The surface this binder covers is a mostly helical face of a chemoreceptor zinc-binding protein from Pseudomonadota. It brings together the beginning of the chain and a stretch near its end, and mixes oily side chains with polar ones. The binder is a 126-residue nanobody with three variable loops, CDR1 to CDR3. All structures and binding effects here are computed predictions, not experimental measurements.

Target sequence, possibly one domain of the protein: MSAFFFQRINDHIQYLNRLQRALDKAEDFTCSTCHECKLGIWFDQEGKDEVTACGMDPQALAEPHTAFHDACFRALECRHAGDAAGERAAITEMYKHSNTLINLLMELDKAGQAKK

Starting nanobody: QVQLVESGGGLVQAGGSLRLSCAVSGRRLGIVANGWFRQAPGKEREFVATINWSDDDQLYADSVKGRFTISRDTAKNMVFLQMNSLKIEDTALYYCAVIGRKYNEELNYFIYKLYWGQGTQVTVSS

Predicted structure:
């Protein structure tokens, strides 16, 4: 149970890679909200309690996750508008927020060991 | 292509030791973190240990603390799992996992990926 955060990181990275591929190929992509991806579903169902039990404020995890999805929407909006500079800035934010999220998930995995 | 090749598994008596290795290869691949996972028959895959490549920070599952040690060789892009005081319940297929990054020159940003090996069998007999 405590080891599944590596899998949540992988789920997030796979989503990021799919979006990146769609952007690279000028294909349609429907961004999910932070509540629709696998990490978000876990967070909404069990994750808030698990994060709290590990001593972390659930909002500390939710904020970069939400910001990541907001940046994803913004990247697609800028792409559709032909705004290359805006698209590039939004993509940079996506990777920045991904790194923040990954670090928090790794911290949760460490903290979860003390609970068992 | 990126390849993770686990080795060092085998049959060992309870109380014995094994050392697992994971060789990571890939052009321009930066390793961010490694993980060892294991899966026993009929069970879900479980976390065993991780190591951060840059700062050597380590994390262990409670069931293996004090018995298993993860380590890395940054010059050879290898990760190891030293398993001491082995128990029958340690019997599983052991997977190496890697969070890697490659610099995307067009985007001027690193892209992160997680890689899995094929696994190496560890069997502990009484």
């Amino acid at each position: 149970m405590s080891a599944f955060f590596f899998q949540r990181i992988n789920d997030h990275i796979q989503y990021l890679n799919r979006l990146q591929r769609a952007l690279d190929k000028a294909e349609d992509f429907t961004c999910s909200t932070c509540h629709e991806c696998k990490l978000g579903i876990w967070f909404d169902q069990e994750g808030k309690d698990e994060v709290t039990a590990c001593g972390m404020d659930p909002q500390a995890l939710a904020e970069p996750h939400t910001a990541f999805h907001d940046a994803c929407f913004r990247a697609l909006e800028c792409r559709h508008a032909g705004d290359a500079a805006g698209e590039r800035a939004a993509i940079t934010e996506m990777y920045k927020h991904s790194n923040t999220l990954i670090n928090l998930l790794m911290e949760l995995d460490k903290a979860g060991q003390a609970k068992k | 292509q990126v390849q993770l090749v686990e080795s060092g598994g085998g049959l060992v008596q309870a109380g014995g030791s094994l050392r697992l290795s994971c060789a990571v290869s890939g052009r321009r691949l930066g390793i961010v973190a490694n993980g060892w996972f294991r899966q026993a028959p009929g069970k879900e895959r479980e976390f065993v240990a991780t190591i951060n490549w840059s700062d050597d920070d380590q994390l262990y599952a409670d069931s293996v603390k004090g018995r298993f040690t993860i380590s890395r060789d940054t010059a050879k892009n290898m990760v190891f799992l030293q398993m001491n005081s082995l128990k029958i319940e340690d019997t599983a297929l052991y997977y190496c996992a890697v969070i890697g990054r490659k610099y995307n020159e067009e985007l001027n940003y690193f892209i992160y990926k997680l890689y899995w090996g094929q696994g190496t069998q560890v069997t502990v007999s009484s």

Numbering runs sequentially along each chain rather than by an antibody scheme. Every swap is in the binder, and each mutant is built on the running best and compared with it. At first that is the starting nanobody, which cannot be placed reliably on the target, so its contacts are unknown.

## Mutant 1

Q: The swap is lysine 113 to arginine, in CDR3. Briefly, what does it do to predicted binding?

A: Essentially nothing. One long, positive side chain replaces another, and the binder's placement stays uncertain. The start remains the running best.

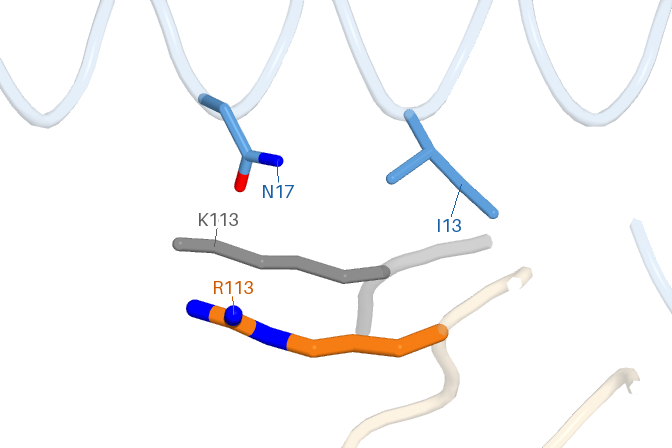
Lysine 113 to arginine near target Ile13 and Asn17, with the old side chain gray, the new one orange and target residues blue. Dashes in these pictures mark polar contacts in a single prediction; the text goes by what most predictions agree on, which may be fewer bonds.

## Mutant 2

Q: What's the predicted binding verdict on aspartate 57 to valine, in CDR2?

A: Indifferent: no real change. Trading a negative charge for a small hydrophobic branch yields no trustworthy complex, and the swap is dropped.

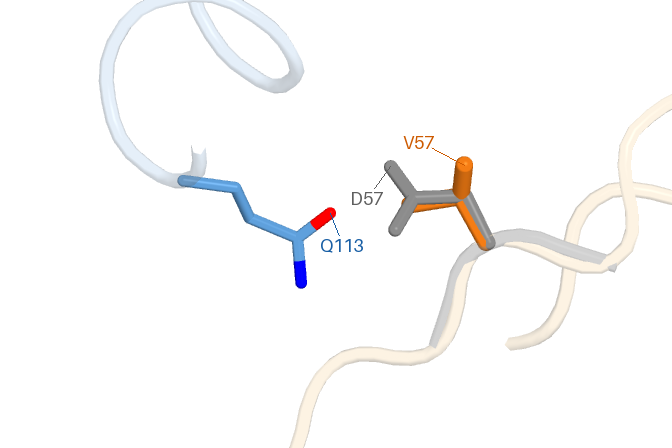
Aspartate 57 to valine near target Gln113, with the old binder overlaid on the new pose.

## Mutant 3

Q: Three CDR3 swaps come together: isoleucine 99 to glycine, tyrosine 109 to arginine and phenylalanine 110 to isoleucine. How is the computed favourability of binding affected?

A: It goes down, and the start stays. Losing hydrophobic and aromatic bulk may matter, but neither design docks convincingly, so contacts cannot explain the result.

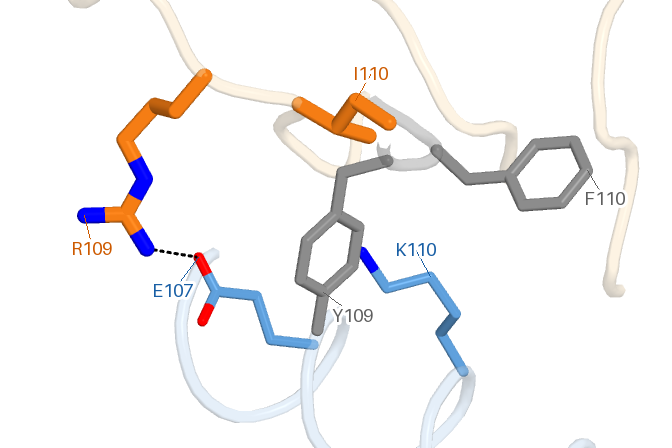
Tyrosine 109 to arginine and phenylalanine 110 to isoleucine near target Glu107 and Lys110, with the old binder overlaid on the new pose.

## Mutant 4

Q: How's predicted binding affected by tyrosine 112 to phenylalanine, in CDR3?

A: It isn't, really. The ring loses only its hydroxyl, the placement remains unsettled, and the swap is not kept.

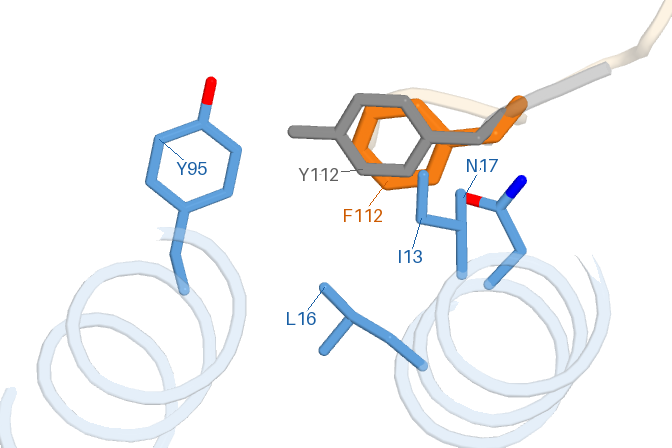
Tyrosine 112 to phenylalanine near target Ile13, Leu16, Asn17 and Tyr95, with the old binder overlaid on the new pose.

## Mutant 5

Q: Is the effect of lysine 113 to glycine on predicted affinity positive, negative or null?

A: Null. Removing this CDR3 side chain does about as little as changing it to arginine, with still no dependable interface to inspect. The start stays.

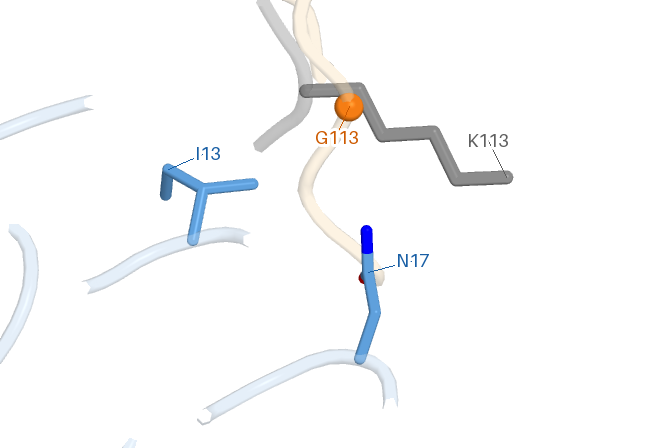
Lysine 113 to glycine near target Ile13 and Asn17.

## Mutant 6

Q: Briefly, what does leucine 59 to aspartate, in CDR2, do to modelled binding?

A: It has no real effect. The added negative charge does not settle the binder anywhere, and leucine stays.

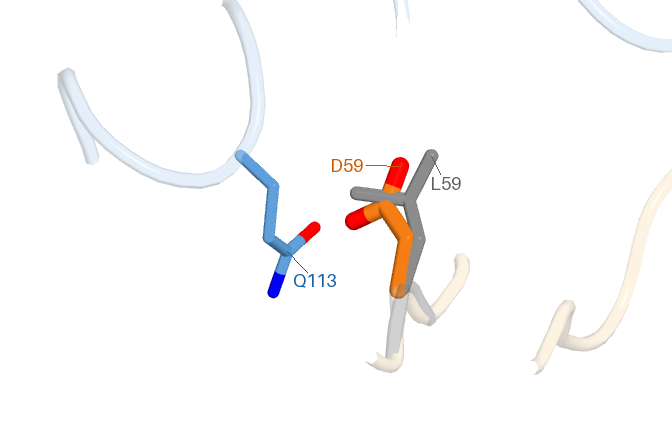
Leucine 59 to aspartate near target Gln113, with the old binder overlaid on the new pose.

## Mutant 7

Q: What's the predicted verdict on asparagine 52 to arginine, in CDR2, together with leucine 114 to isoleucine, in CDR3?

A: Favorable: stronger binding is expected, and a credible complex appears. Arg52 forms a salt bridge with target Asp109 and lies against target Lys110. Ile114 nestles among target Phe6, Asn10 and Ile13. Charge pairing and hydrophobic fit may both help, though their shares cannot be separated. This becomes the running best.

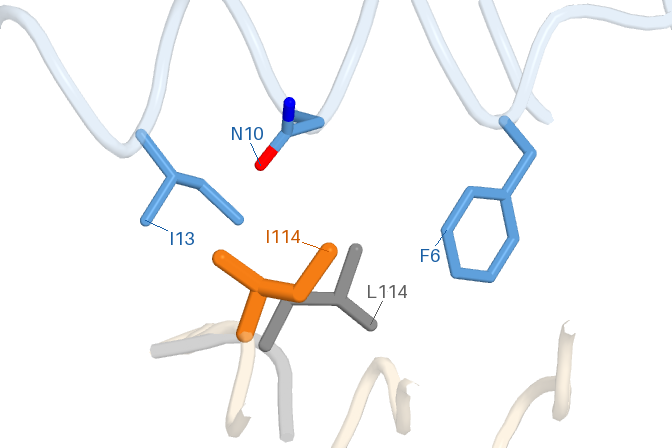
Leucine 114 to isoleucine beside target Phe6, Asn10 and Ile13.

## Mutant 8

Q: In CDR2, Thr50 just grazes target Phe6. How does threonine 50 to valine affect the computed favourability of binding?

A: It goes down. Valine makes fuller contact with Phe6, but the binder shifts and its Ala97 loses that same ring. The local gain probably costs a better overall fit, so threonine stays.

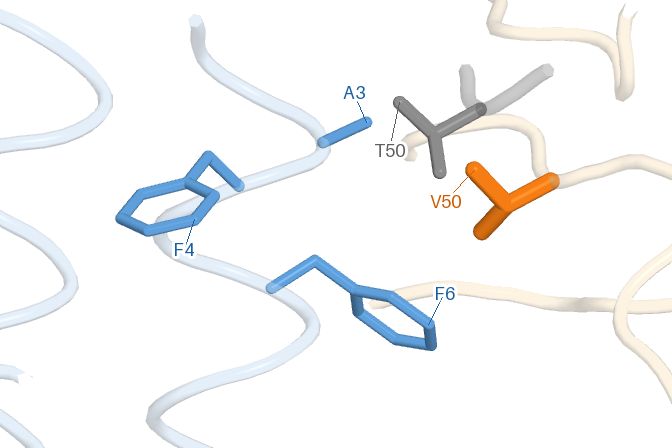
Threonine 50 to valine near target Ala3, Phe4 and Phe6.

## Mutant 9

Q: In CDR3, Ile99 rests against target Phe6 and Ile9. How's predicted binding affected by isoleucine 99 to threonine?

A: Very negatively, and the binder no longer has a reliable placement. Threonine is smaller and brings a hydroxyl to an oily patch, which likely leaves the patch poorly filled and the hydroxyl without a partner. Isoleucine stays.

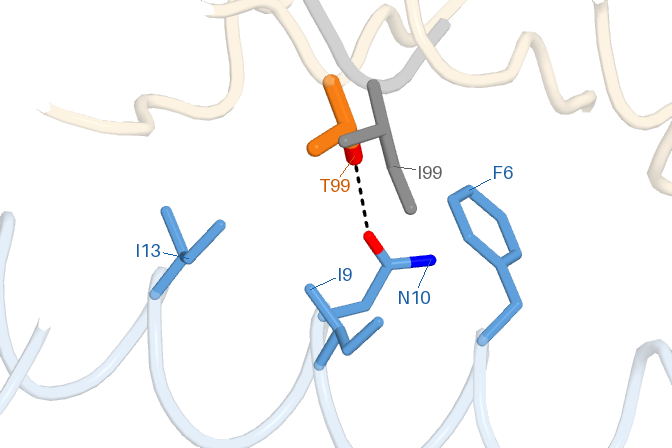
Isoleucine 99 to threonine near target Phe6, Ile9, Asn10 and Ile13.

## Mutant 10

Q: The swaps are arginine 52 to serine, phenylalanine 110 to proline and lysine 113 to glycine. Arg52 pairs with target Asp109, the backbone of Phe110 hydrogen-bonds to target Asn99, and Lys113 brushes target Ile13. Is the effect on predicted affinity positive, negative or null?

A: Negative. The complex becomes uncertain, and this mutant alone cannot show which swap is responsible. The running best is unchanged.

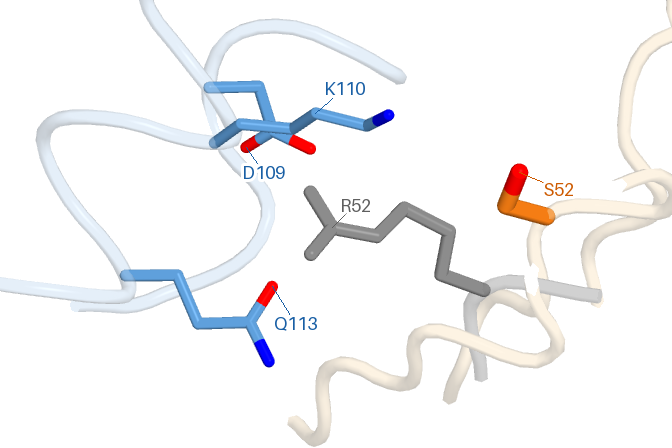
Arginine 52 to serine near target Asp109, Lys110 and Gln113.

## Mutant 11

Q: Now arginine 52 to serine comes alone, at the residue touching target Asp109 and Lys110. Briefly, what happens to predicted binding?

A: It is impaired, and the docking again becomes doubtful. Serine has neither arginine's reach nor its charge, which suggests that these contacts help hold this design in place. Arginine stays.

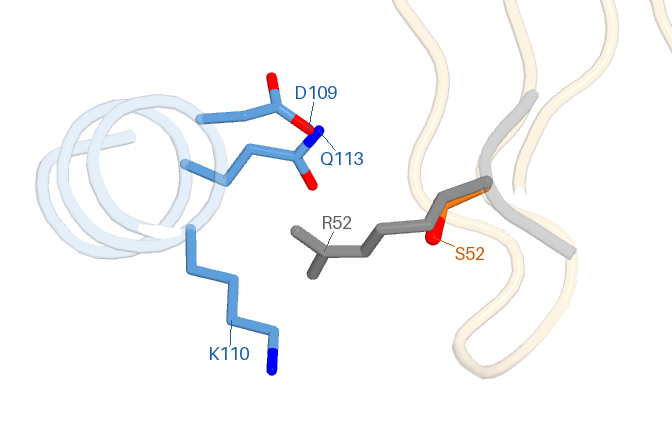
Arginine 52 to serine near target Asp109, Lys110 and Gln113, with the mutant overlaid on the earlier pose.

## Mutant 12

Q: Lys113 makes only glancing contact with target Ile13. What's the predicted verdict on lysine 113 to glycine by itself in this running best?

A: Very favorable: much stronger modelled binding. Glycine still only skims Ile13, and the gains lie nearby. Binder Tyr112 now presses against target Asn99 and Asn103, and framework residue Trp116 hydrogen-bonds to target Asn10.

Less bulk or a freer backbone may let the loop settle. The same swap did nothing for the start, perhaps because it had no settled interface to refine. This is the new running best.

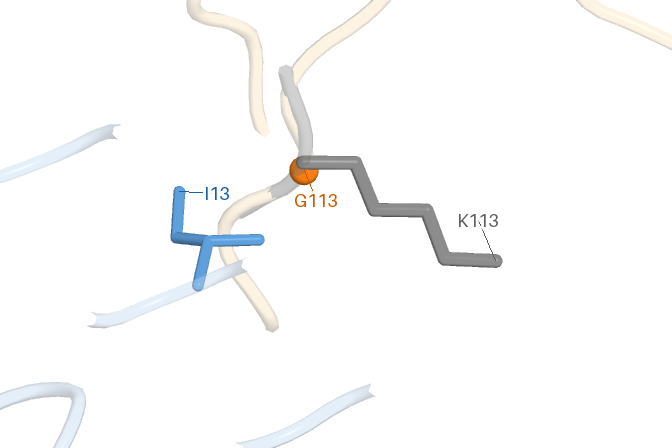
Lysine 113 to glycine beside target Ile13.

## Mutant 13

Q: In CDR3, Ile111 leans on target Tyr95. How does isoleucine 111 to valine affect the computed favourability of binding?

A: It goes up. Valine keeps the Tyr95 contact with one carbon fewer. Elsewhere, binder Ile99 reaches target Met106, while binder Ala33 loses target Phe6. The smaller branch may let the loop seat better, and the swap is carried forward.

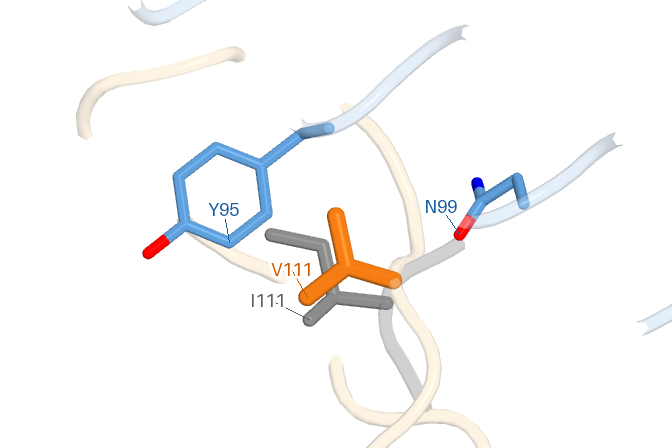
Isoleucine 111 to valine near target Tyr95 and Asn99.

## Mutant 14

Q: Phe110 meets the target through a backbone hydrogen bond to its Asn99. How's predicted binding affected by phenylalanine 110 to proline alone?

A: Very negatively, although that bond survives. Binder Tyr109 and Tyr112 gain contacts with target Thr92 and Met106, respectively. But binder Ile99 loses Met106, Leu107 loses Thr92, and Trp116 loses its hydrogen bond to target Asn10. Proline's rigid backbone, or the missing aromatic ring, probably reshapes the loop. Phenylalanine stays.

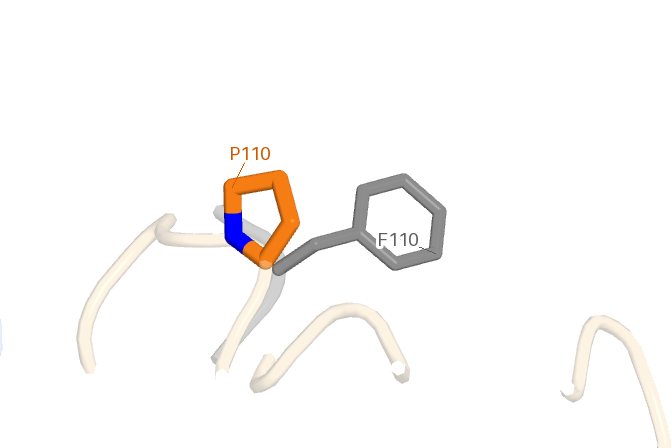
Phenylalanine 110 to proline, with no target residue close enough to draw.

## Mutant 15

Q: The swaps are asparagine 34 to histidine, leucine 107 to proline and isoleucine 114 to tyrosine. In CDR1, Asn34 grazes target Phe6. In CDR3, Leu107 touches target Thr92 and Tyr95, and Ile114 touches target Phe6, Asn10 and Ile13. Is the effect on predicted affinity positive, negative or null?

A: Strongly negative, with no dependable complex left. Tyrosine may crowd a snug site and proline may distort the loop, but no swap is tested alone. None is kept.

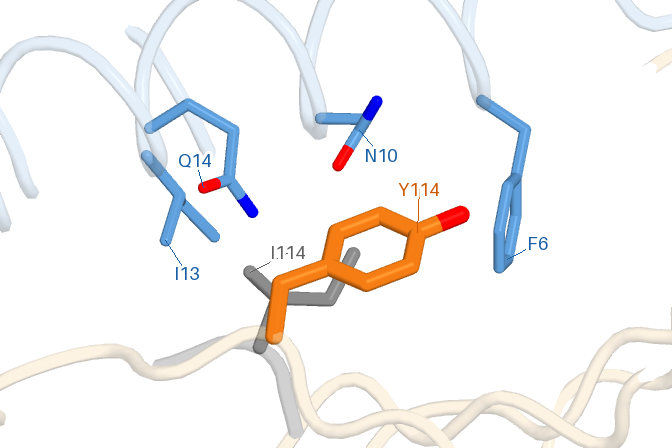
Isoleucine 114 to tyrosine near target Phe6, Asn10, Ile13 and Gln14.

## Mutant 16

Q: Next come isoleucine 99 to valine, tyrosine 109 to glycine and tyrosine 112 to glycine. Ile99 touches target Phe6, Ile9 and Met106, and Tyr109 hydrogen-bonds to the target backbone at Thr92 and Lys96. Tyr112 covers target Asn99, Ile102 and Asn103, with hydrogen bonds to both asparagines. Briefly, what happens to predicted binding?

A: It is badly impaired, and the placement is no longer credible. Removing two rings and trimming a third side chain likely strips away too much contact surface. The running best stands.

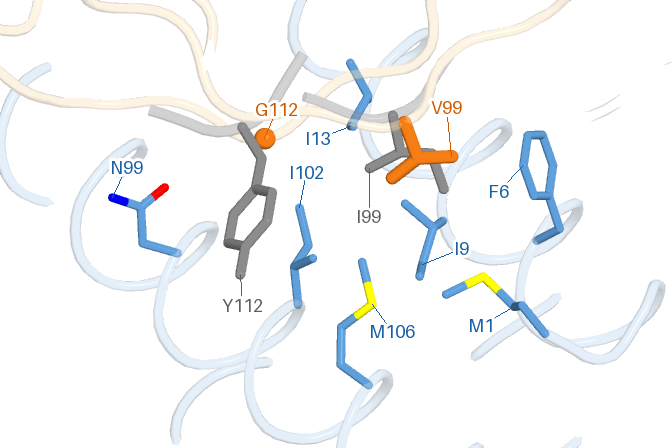
Tyrosine 112 to glycine and isoleucine 99 to valine near target Phe6, Ile9, Asn99, Ile102 and Met106, with the mutant overlaid on the earlier pose.

## Mutant 17

Q: The swaps are alanine 33 to glutamine, isoleucine 99 to leucine and tyrosine 109 to phenylalanine. In CDR1, Ala33 touches target Met1. Ile99 contacts target Phe6, Ile9 and Met106, and Tyr109 bonds to the backbone of target Thr92 and Lys96. What's the predicted verdict?

A: Favorable: stronger binding is expected. Gln33 keeps the Met1 contact and adds a hydrogen bond to its backbone. Leu99 sits against target Met1 and Ile9, and Phe109 trades hydrogen bonding for close contact with target Thr92, Tyr95 and Lys96.

Binder Tyr112, Ile114 and Trp116 gain target Met106, Ile9 and Phe6, respectively. Binder Val32 loses Met106, Thr50 loses its packing against Phe6, and Arg52 loses its salt bridge. Broader hydrophobic contact may outweigh these losses, though no single swap can take the credit. All three are kept.

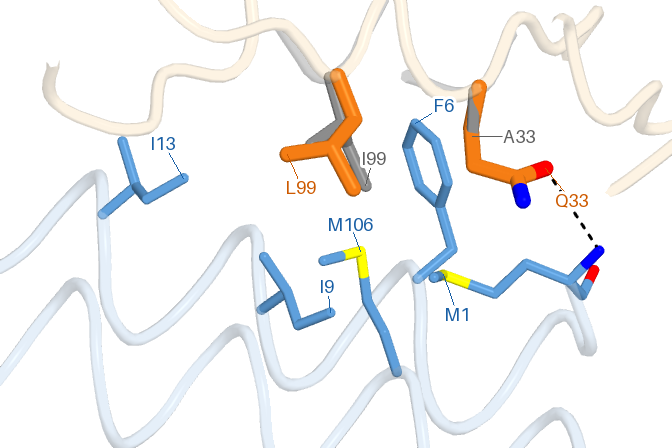
Isoleucine 99 to leucine and alanine 33 to glutamine near target Met1, Phe6, Ile9, Ile13 and Met106.

## The resulting design

Mutant 17 is the best overall, with a confidently modelled interface and far better predicted binding than the start. It carries Gln33, Arg52, Leu99, Phe109, Val111, Gly113 and Ile114.

Final nanobody: QVQLVESGGGLVQAGGSLRLSCAVSGRRLGIVQNGWFRQAPGKEREFVATIRWSDDDQLYADSVKGRFTISRDTAKNMVFLQMNSLKIEDTALYYCAVLGRKYNEELNFFVYGIYWGQGTQVTVSS

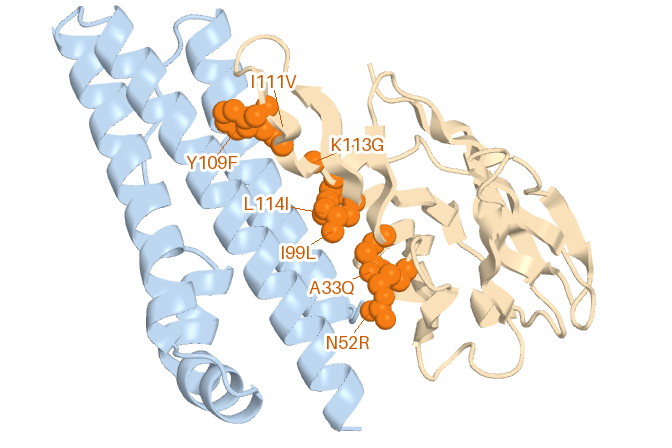
The whole final complex, with the target pale blue, the binder pale orange and side chains that differ from the start as orange spheres.

## What this target wants

The predictions favor hydrophobic cover over target Phe6, Ile9 and Ile13. Binder Leu99 and Ile114 supply it, helped by Phe37, Ala97 and Trp116, which also hydrogen-bonds to target Asn10. At the target's first residue, binder Gln33 and Thr50 offer polar groups to the backbone.

Along target Thr92 to Met106, the models favor binder Leu107, an aromatic ring at 109, a compact valine at 111 and tyrosine at 112, which combines packing with hydrogen bonds. Once the binder is seated, glycine is preferred to lysine at 113. Arginine outperforms serine at 52, but it ends up near the like charge of target Lys110 without its salt bridge, so that bridge appears dispensable.

In the binder, the predictions argue against a small polar residue at 99, proline at 110 and valine at 50. Less directly, since these swaps come only in groups, they disfavor stripping the rings from 109 and 112, placing proline at 107 or enlarging 114 to tyrosine.